Substitutions in a minibinder against a Labedella cyclase

A phenylalanine on one strand of the target, a cyclase from Labedella, meets both a helix and a loop of this 87-residue minibinder. Small hydrophobic residues and several arginines fill out much of the surrounding site. Every structure and binding change here comes from computation, and none from measurement.

Target sequence: MTVRLHLETVLPVPPGVAFDLARDLDAHLASMRSSGERIVAGRTGGLIGAGEFVAWRARHLGLPFTLMSRITAFEEGEMFVDEEIAGPFRSLRHEHRFSGHPDGCLMTDHIVFQAPFGPMGRVAERFVLERYMRELIEERNRHLVGAARESRSFLSGTSAQP

Starting binder sequence: MAKKERLEKVLFVLAQIADAVGVDVVFPADDLATKSDEEFKELILKAIDKVLELVAENPENVEPEALEMVKKVIEEKERLKKEKEEQ

The two are predicted to dock like this:
């Protein structure tokens, strides 16, 4: 059974800046230190782009897991998609979109996944995974808002006028 | 494509073997867009050899699940070597 998530976040930077923040592997690693997340294969840092892949090792809920994802669709400054090519889900696709907003950028996350193979409590297990995944993405998005504010504040700090 | 994706999944398995024997190793694949298929196969062969060496150096940490993964990467190594000889 397929789970779908849709989240919207306003980032206080232009869409192009938000787009690059969202695909910056170094920023992601900095944001996820509490999970012990690290890269174990693929691209090792910087701005991940079309056709590239990365394998993440992390601990969630006390359990280790590894997820390998590839960028399967990429439109500079507008959208990208990453898809699981190996990992704990039967399928996982995450579409990121970036568009204008009066306060900067509207970032949209559309996530579609099928839970790991397992017979017991499929409906209940799906709701638990949906909630956990939503919380993970919300936390990641709060970090991106913070990174965007730092980026905006640095640029304003270099200007002496309002 | 399917063949390139299969080779990329070998890196996933290698990362799992390294973790199972308690070793932190990174298998970089930066600049994939600039690599030929032969360069990528060579990268995979080198990564397999590195992991096989790590397994040999840490025999007390090798559990049955790790042994099955090791068998699979040895089979992939042999397949890749045959493909290179036939080209």
């Amino acid at each position: 059974m397929t789970v779908r998530l849709h989240l919207e976040t306003v980032l206080p930077v232009p869409p192009g800046v938000a787009f690059d923040l969202a695909r910056d592997l170094d920023a992601h690693l900095a944001s996820m230190r509490s999970s012990g997340e690290r890269i174990v294969a693929g691209r090792t840092g910087g701005l991940i782009g079309a056709g590239e892949f990365v394998a993440w090792r992390a601990r969630h809920l006390g359990l280790p897991f590894t997820l390998m994802s590839r960028i399967t669709a990429f439109e500079e400054g507008e959208m990208f998609v990453d898809e699981e090519i190996a990992g704990p889900f039967r399928s996982l696709r995450h579409e990121h979109r970036f568009s204008g907003h009066p306060d900067g950028c509207l970032m949209t996350d559309h996530i579609v996944f099928q839970a790991p193979f397992g017979p017991m409590g499929r409906v209940a297990e799906r709701f638990v995974l949906e909630r956990y995944m939503r919380e993970l993405i919300e936390e990641r998005n709060r970090h991106l808002v913070g990174a965007a504010r730092e980026s905006r504040s640095f640029l304003s700090g270099t200007s002496a006028q309002p | 494509m399917a063949k390139k994706e299969r080779l990329e999944k070998v890196l996933f398995v290698l990362a799992q073997i390294a973790d199972a024997v308690g070793v932190d190793v990174v298998f970089p694949a930066d600049d994939l867009a600039t690599k030929s298929d032969e360069e990528f196969k060579e990268l995979i062969l080198k990564a397999i050899d590195k992991v096989l060496e790590l397994v040999a150096e840490n025999p007390e940490n090798v559990e049955p699940e790790a042994l099955e993964m090791v068998k699979k990467v040895i089979e992939e190594k042999e397949r890749l070597k045959k493909e290179k000889e036939e080209q």

The phenylalanine is target Phe53, contacted by Glu8 and Leu11 from the binder's first helix and by Ala29 and Ala32 from the following loop. Each variant is built on and compared with the working design, the best so far, initially the starting binder.

Leu11Asn/Ala29Gly changes two binder residues that rest on target Phe53; Ala29 also lies against target Gly42, and their backbones share a hydrogen bond. What the pair does is sharply reduce predicted binding. No reliable bound arrangement emerges. A polar amide and a missing methyl probably leave Phe53 poorly covered, and glycine may also loosen the loop.

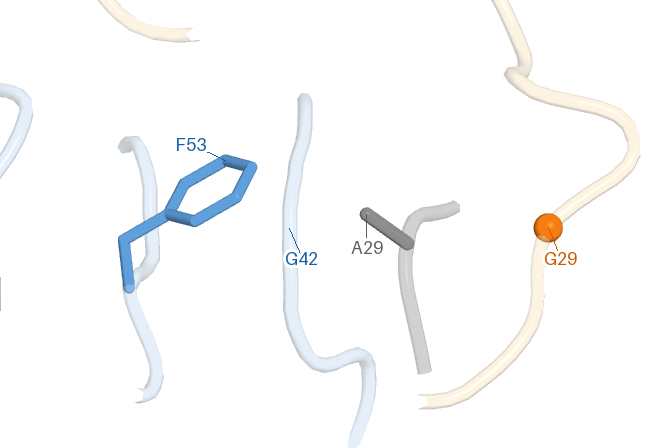
Ala29Gly near target Gly42 and Phe53, overlaid on the earlier pose, with the old side chain gray, the new residue orange and the target blue. Each close-up shows one of several predicted models, with close polar atoms joined by dashes; the text goes by what most predictions agree on, which may be fewer bonds.

Glu5Leu/Phe12Tyr alters the first helix, where Glu5 grazes target Arg70 and Ile85, and Phe12 covers target Thr66, Met68, Ala86 and Gly87. With both in place, the target is predicted to be engaged better, and this becomes the working design. Leu5 settles against Ile85, while Tyr12 keeps the same neighbors. The added hydrophobic contact is a plausible reason, though the tyrosine hydroxyl may contribute.

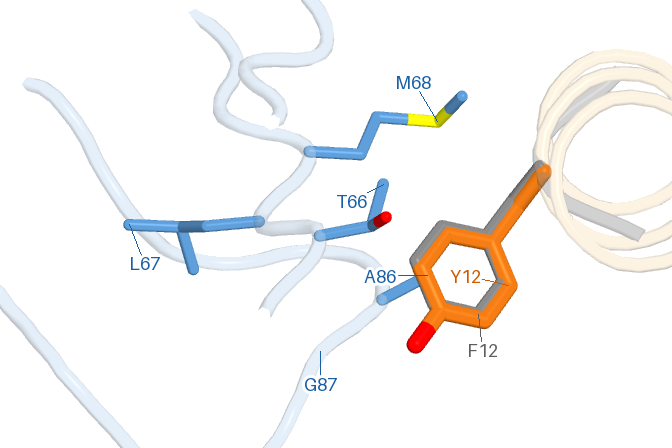
Phe12Tyr among target Thr66, Leu67, Met68, Ala86 and Gly87.

Lys9Phe/Tyr12Ser replaces that tyrosine and a lysine at the edge of target Ile85 and Ala86. As far as predicted binding goes, the pair is highly detrimental. The binder cannot be placed with confidence. Serine is probably too short to cover the patch around target Met68, and a ring at position 9 does not rescue the variant.

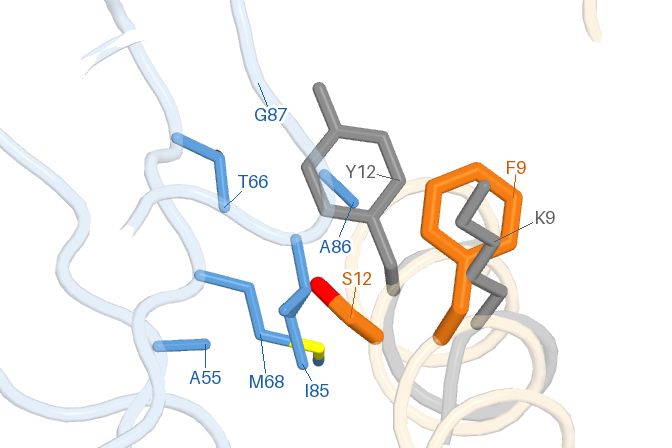
Lys9Phe/Tyr12Ser overlaid on the earlier pose, near target Thr66, Met68, Ile85 and Ala86.

Tyr12His/Phe27Ile changes the ring over the Met68 patch and a loop residue that leans on target Ala41 and forms backbone hydrogen bonds with target Val40 and Gly42. It makes modelled binding much weaker. The docking is uncertain. Histidine offers a smaller, more polar ring, and branched isoleucine may fit the loop poorly; either could be responsible.

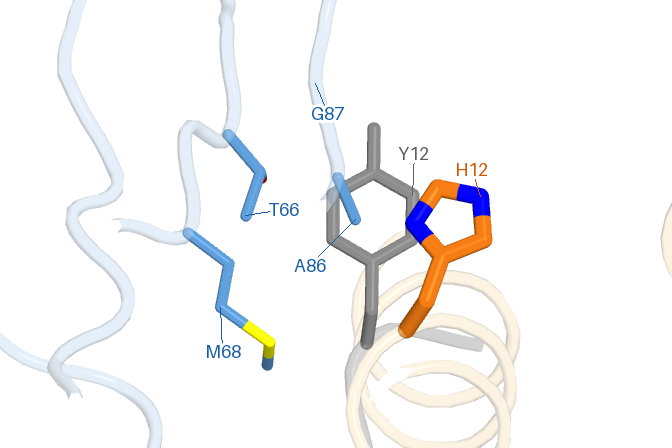
Tyr12His on the earlier pose, with target Thr66, Met68, Ala86 and Gly87.

Ala2Thr sits at the start of the binder, with no lasting target contact. Against the working design, it roughly ties on predicted affinity and is not kept. Threonine finds no steady partner either, which likely explains the tie.

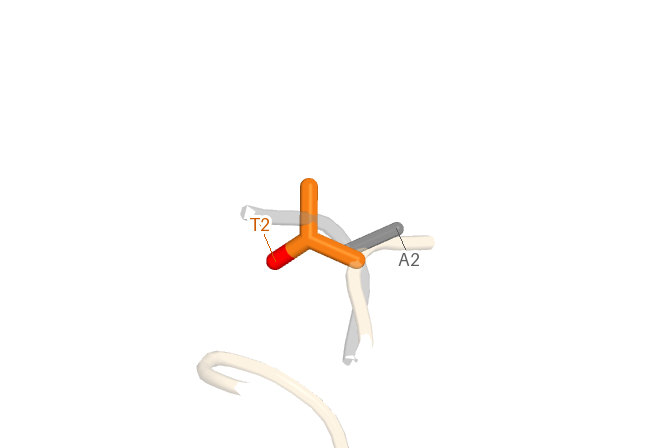
Ala2Thr, with no target residue near enough to draw.

Ala15Tyr/Pro28Trp enlarges a helix residue resting on target Val40 and a loop residue skimming target Gly42 and Thr44. The prediction flags a large affinity loss. No convincing complex forms in the model. Tyrosine may crowd Val40, or the loop may suffer from trading rigid proline for a bulky ring.

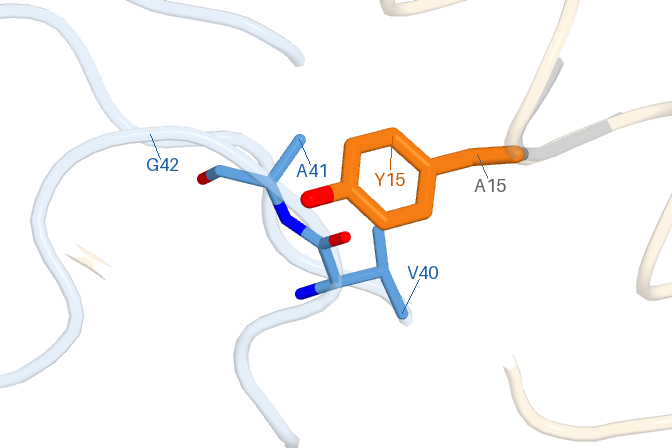
Ala15Tyr superimposed on the earlier pose, beside target Val40, Ala41 and Gly42.

Val25Asp puts a charge on a loop residue that only brushes target Val40. What it does, basically, is leave predicted binding about as it was, so Val25 stays. Aspartate remains just as peripheral, which probably explains the tolerance. Binder Gln16 gains a hydrogen bond to target Arg57, without evident benefit.

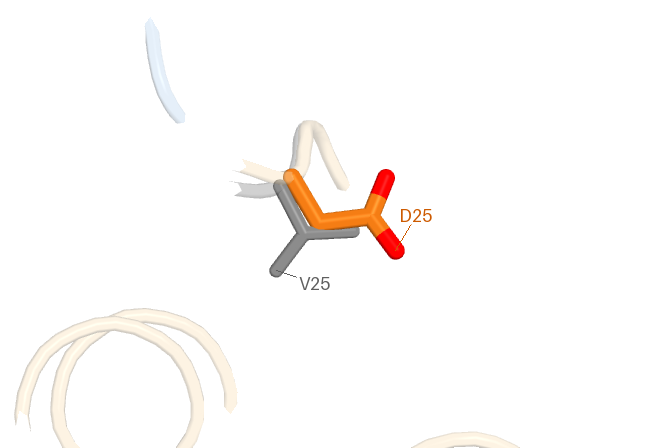
Val25Asp, with no target residue within drawing distance.

Asp19Glu/Leu32Ala lengthens a helix residue salt-bridged to target Arg57 and shortens a loop residue on target Phe53. With these in place, computed binding improves, and both are carried forward. Glu19 keeps the salt bridge, Ala32 still touches Phe53, and Phe40 of the binder's second helix now reaches that ring too. Alanine may make room for Phe40, and glutamate may reach the arginine more comfortably, but their shares cannot be separated.

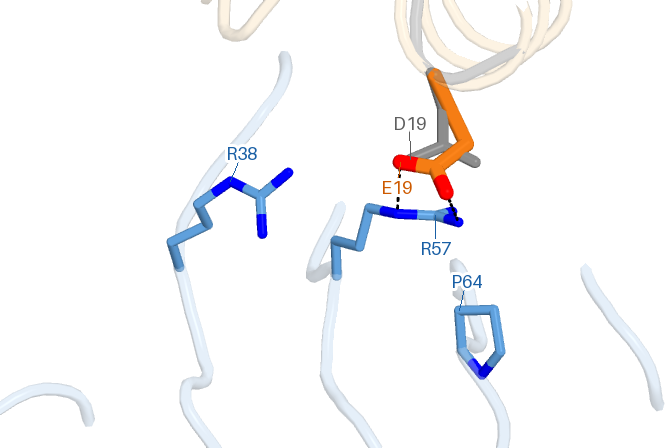
Asp19Glu with target Arg38, Arg57 and Pro64.

Tyr12Trp/Phe27Leu revisits the binder's rings on the target's Met68 patch and Ala41. For predicted binding, the combination is strongly detrimental. There is no dependable structure to inspect. Tryptophan may be too large for the patch, or leucine may be a poor stand-in for the flat ring at position 27.

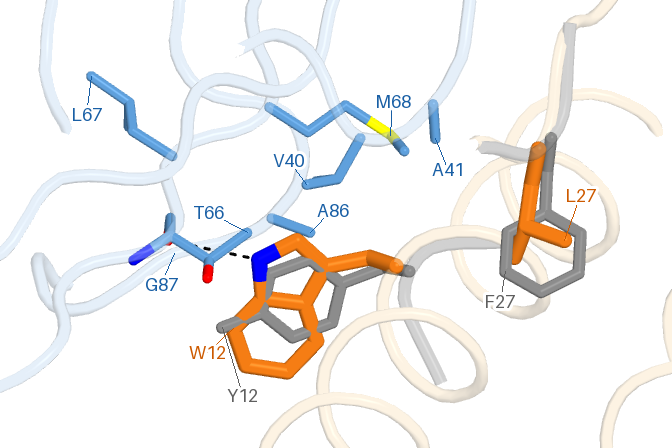
Tyr12Trp/Phe27Leu on the earlier pose, near target Val40, Ala41, Thr66 and Met68.

Ala33Pro changes a loop residue lightly touching target Ala50, Gly51 and Glu52. It makes predicted binding stronger and joins the working design. Proline sits against Gly51 and Glu52. The gain belongs to this one substitution, probably because its ring adds contact surface while restricting the loop's backbone.

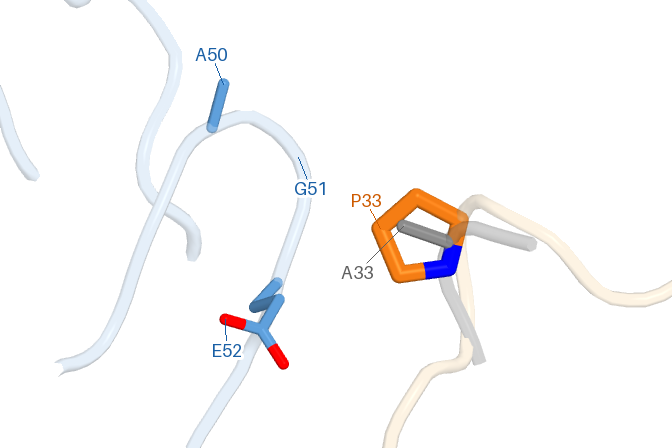
Ala33Pro beside target Ala50, Gly51 and Glu52.

Ala29Ser/Asp30Glu alters the alanine against target Gly42 and Phe53, and an aspartate that contacts target Thr44 and hydrogen-bonds to its backbone and side chain. Against the working design, the variant loses heavily on predicted affinity. Ser29 keeps alanine's contacts, and Glu30 keeps the hydrogen bonds while shifting its packing to target Arg43. Binder Tyr12 loses a hydrogen bond that it makes to the target's Thr66 backbone in the working design. These modest changes do not readily explain so large a loss.

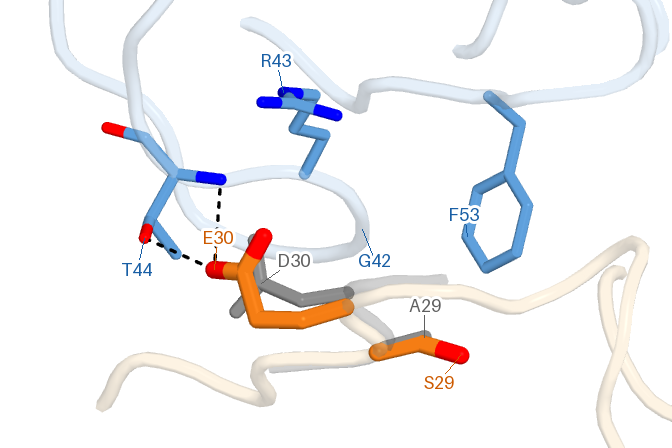
Ala29Ser/Asp30Glu with target Gly42, Arg43, Thr44 and Phe53.

Lys4Asp/Tyr12Thr reverses a charge on the fringe of target Arg70 and replaces the tyrosine bonded to target Thr66. The flag here is a steep drop in expected affinity. The binder's position is unresolved. Losing the ring and its far-reaching hydroxyl seems the likelier cause, although Asp4 is not tested alone.

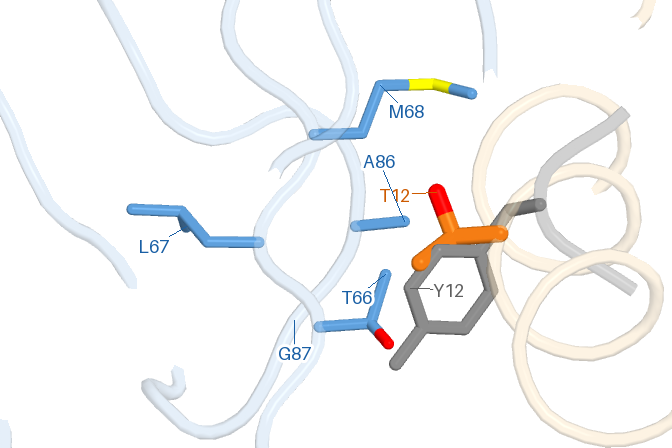
Tyr12Thr overlaid on the earlier pose, among target Thr66, Leu67, Met68, Ala86 and Gly87.

Phe27Tyr/Ala32Tyr adds a hydroxyl beside target Ala41 and a ring beside target Phe53. Its effect is to cut predicted binding severely. No trustworthy placement results. Tyr32 may compete for the space binder Phe40 occupies, consistent with that contact appearing when leucine gives way to alanine, but Tyr27 could also be at fault.

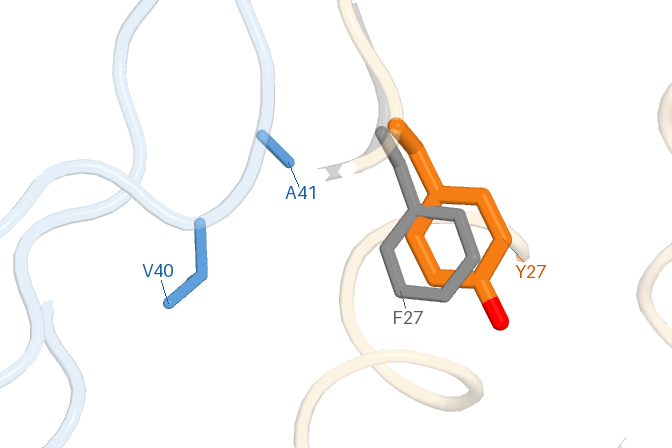
Phe27Tyr on the earlier pose, next to target Val40 and Ala41.

Asp24Trp/Ala29Ile replaces the loop's salt-bridge partner for target Arg38 and the alanine against target Gly42 and Phe53. With these in place, the target is predicted to be engaged far worse. The model settles on no clear complex. Tryptophan cannot supply the charge, and isoleucine may push the loop beyond hydrogen-bonding distance of Gly42.

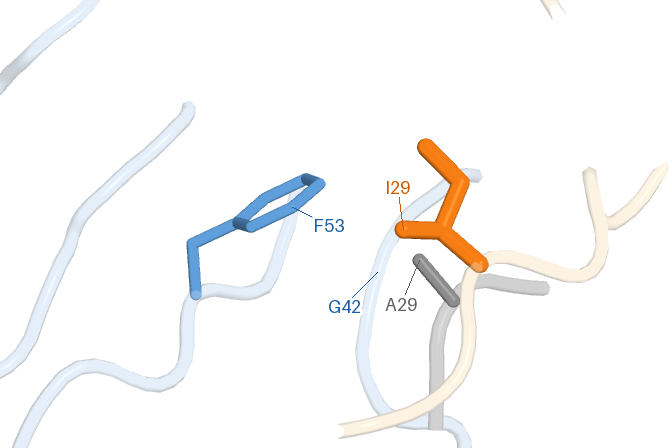
Ala29Ile superimposed on the earlier pose, with target Gly42 and Phe53.

Glu8Tyr/Lys9Trp changes a glutamate that lies on target Phe53 and Ile85 and pairs with target Arg70, plus the lysine grazing target Ile85 and Ala86. As far as computed binding goes, this is very detrimental. The bound geometry is too uncertain to read. A lost salt bridge and crowding by adjacent rings are both plausible causes.

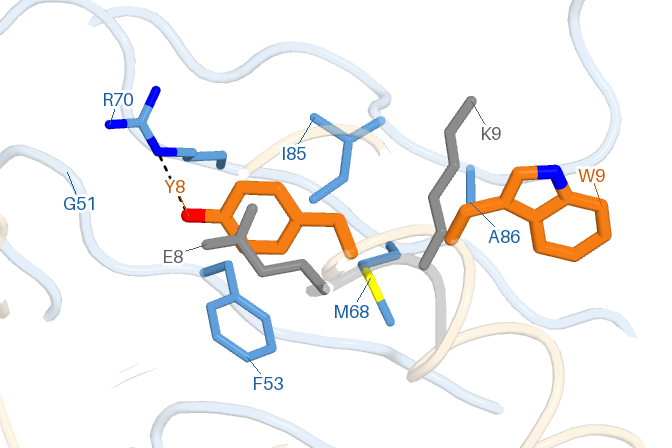
Glu8Tyr/Lys9Trp on the earlier pose, near target Phe53, Arg70, Ile85 and Ala86.

The best design overall carries Glu5Leu/Phe12Tyr/Asp19Glu/Leu32Ala/Ala33Pro. It is predicted to bind far better than the starting binder, with a confidently modelled interface.

Final binder sequence: MAKKLRLEKVLYVLAQIAEAVGVDVVFPADDAPTKSDEEFKELILKAIDKVLELVAENPENVEPEALEMVKKVIEEKERLKKEKEEQ

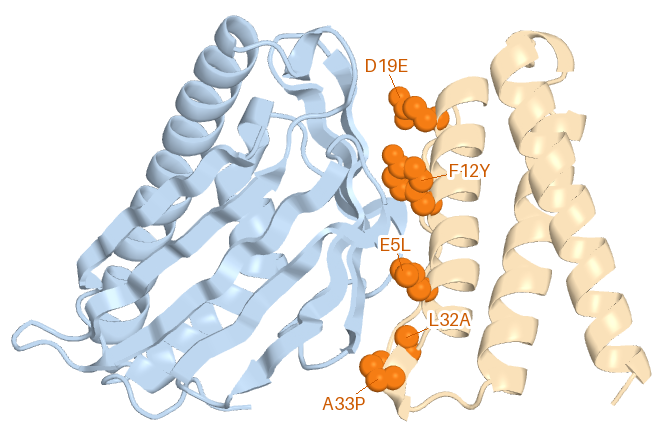
The whole final complex, with the target pale blue, the binder pale orange and side chains that differ from the start as orange spheres.

The predictions favor a binder that surrounds target Phe53 with nonpolar side chains: Leu11, Phe40 and small alanines at 29 and 32. Along the first helix, they favor leucine at 5 against target Ile85, alanine at 15 against target Val40, and tyrosine at 12 over the Met68 patch, where phenylalanine also fits. Binder acids meet the target's arginines: Glu8 with Arg70, Glu19 with Arg38 and Arg57, and Asp24 with Arg38.

The favored loop bonds to the target backbone at Val40 and Gly42 through Phe27 and Ala29, holds target Thr44 with Asp30, and sets Pro33 against target Gly51 and Glu52. Binder positions 2 and 25 tolerate the substitutions tried. The predictions discourage bulky residues at 8, 15, 24, 29 and 32, polar ones at 11 and 29, replacing Phe27, and serine, threonine, histidine or tryptophan at 12. Each of these cautions rests on paired substitutions, so the blame on any single position remains an inference.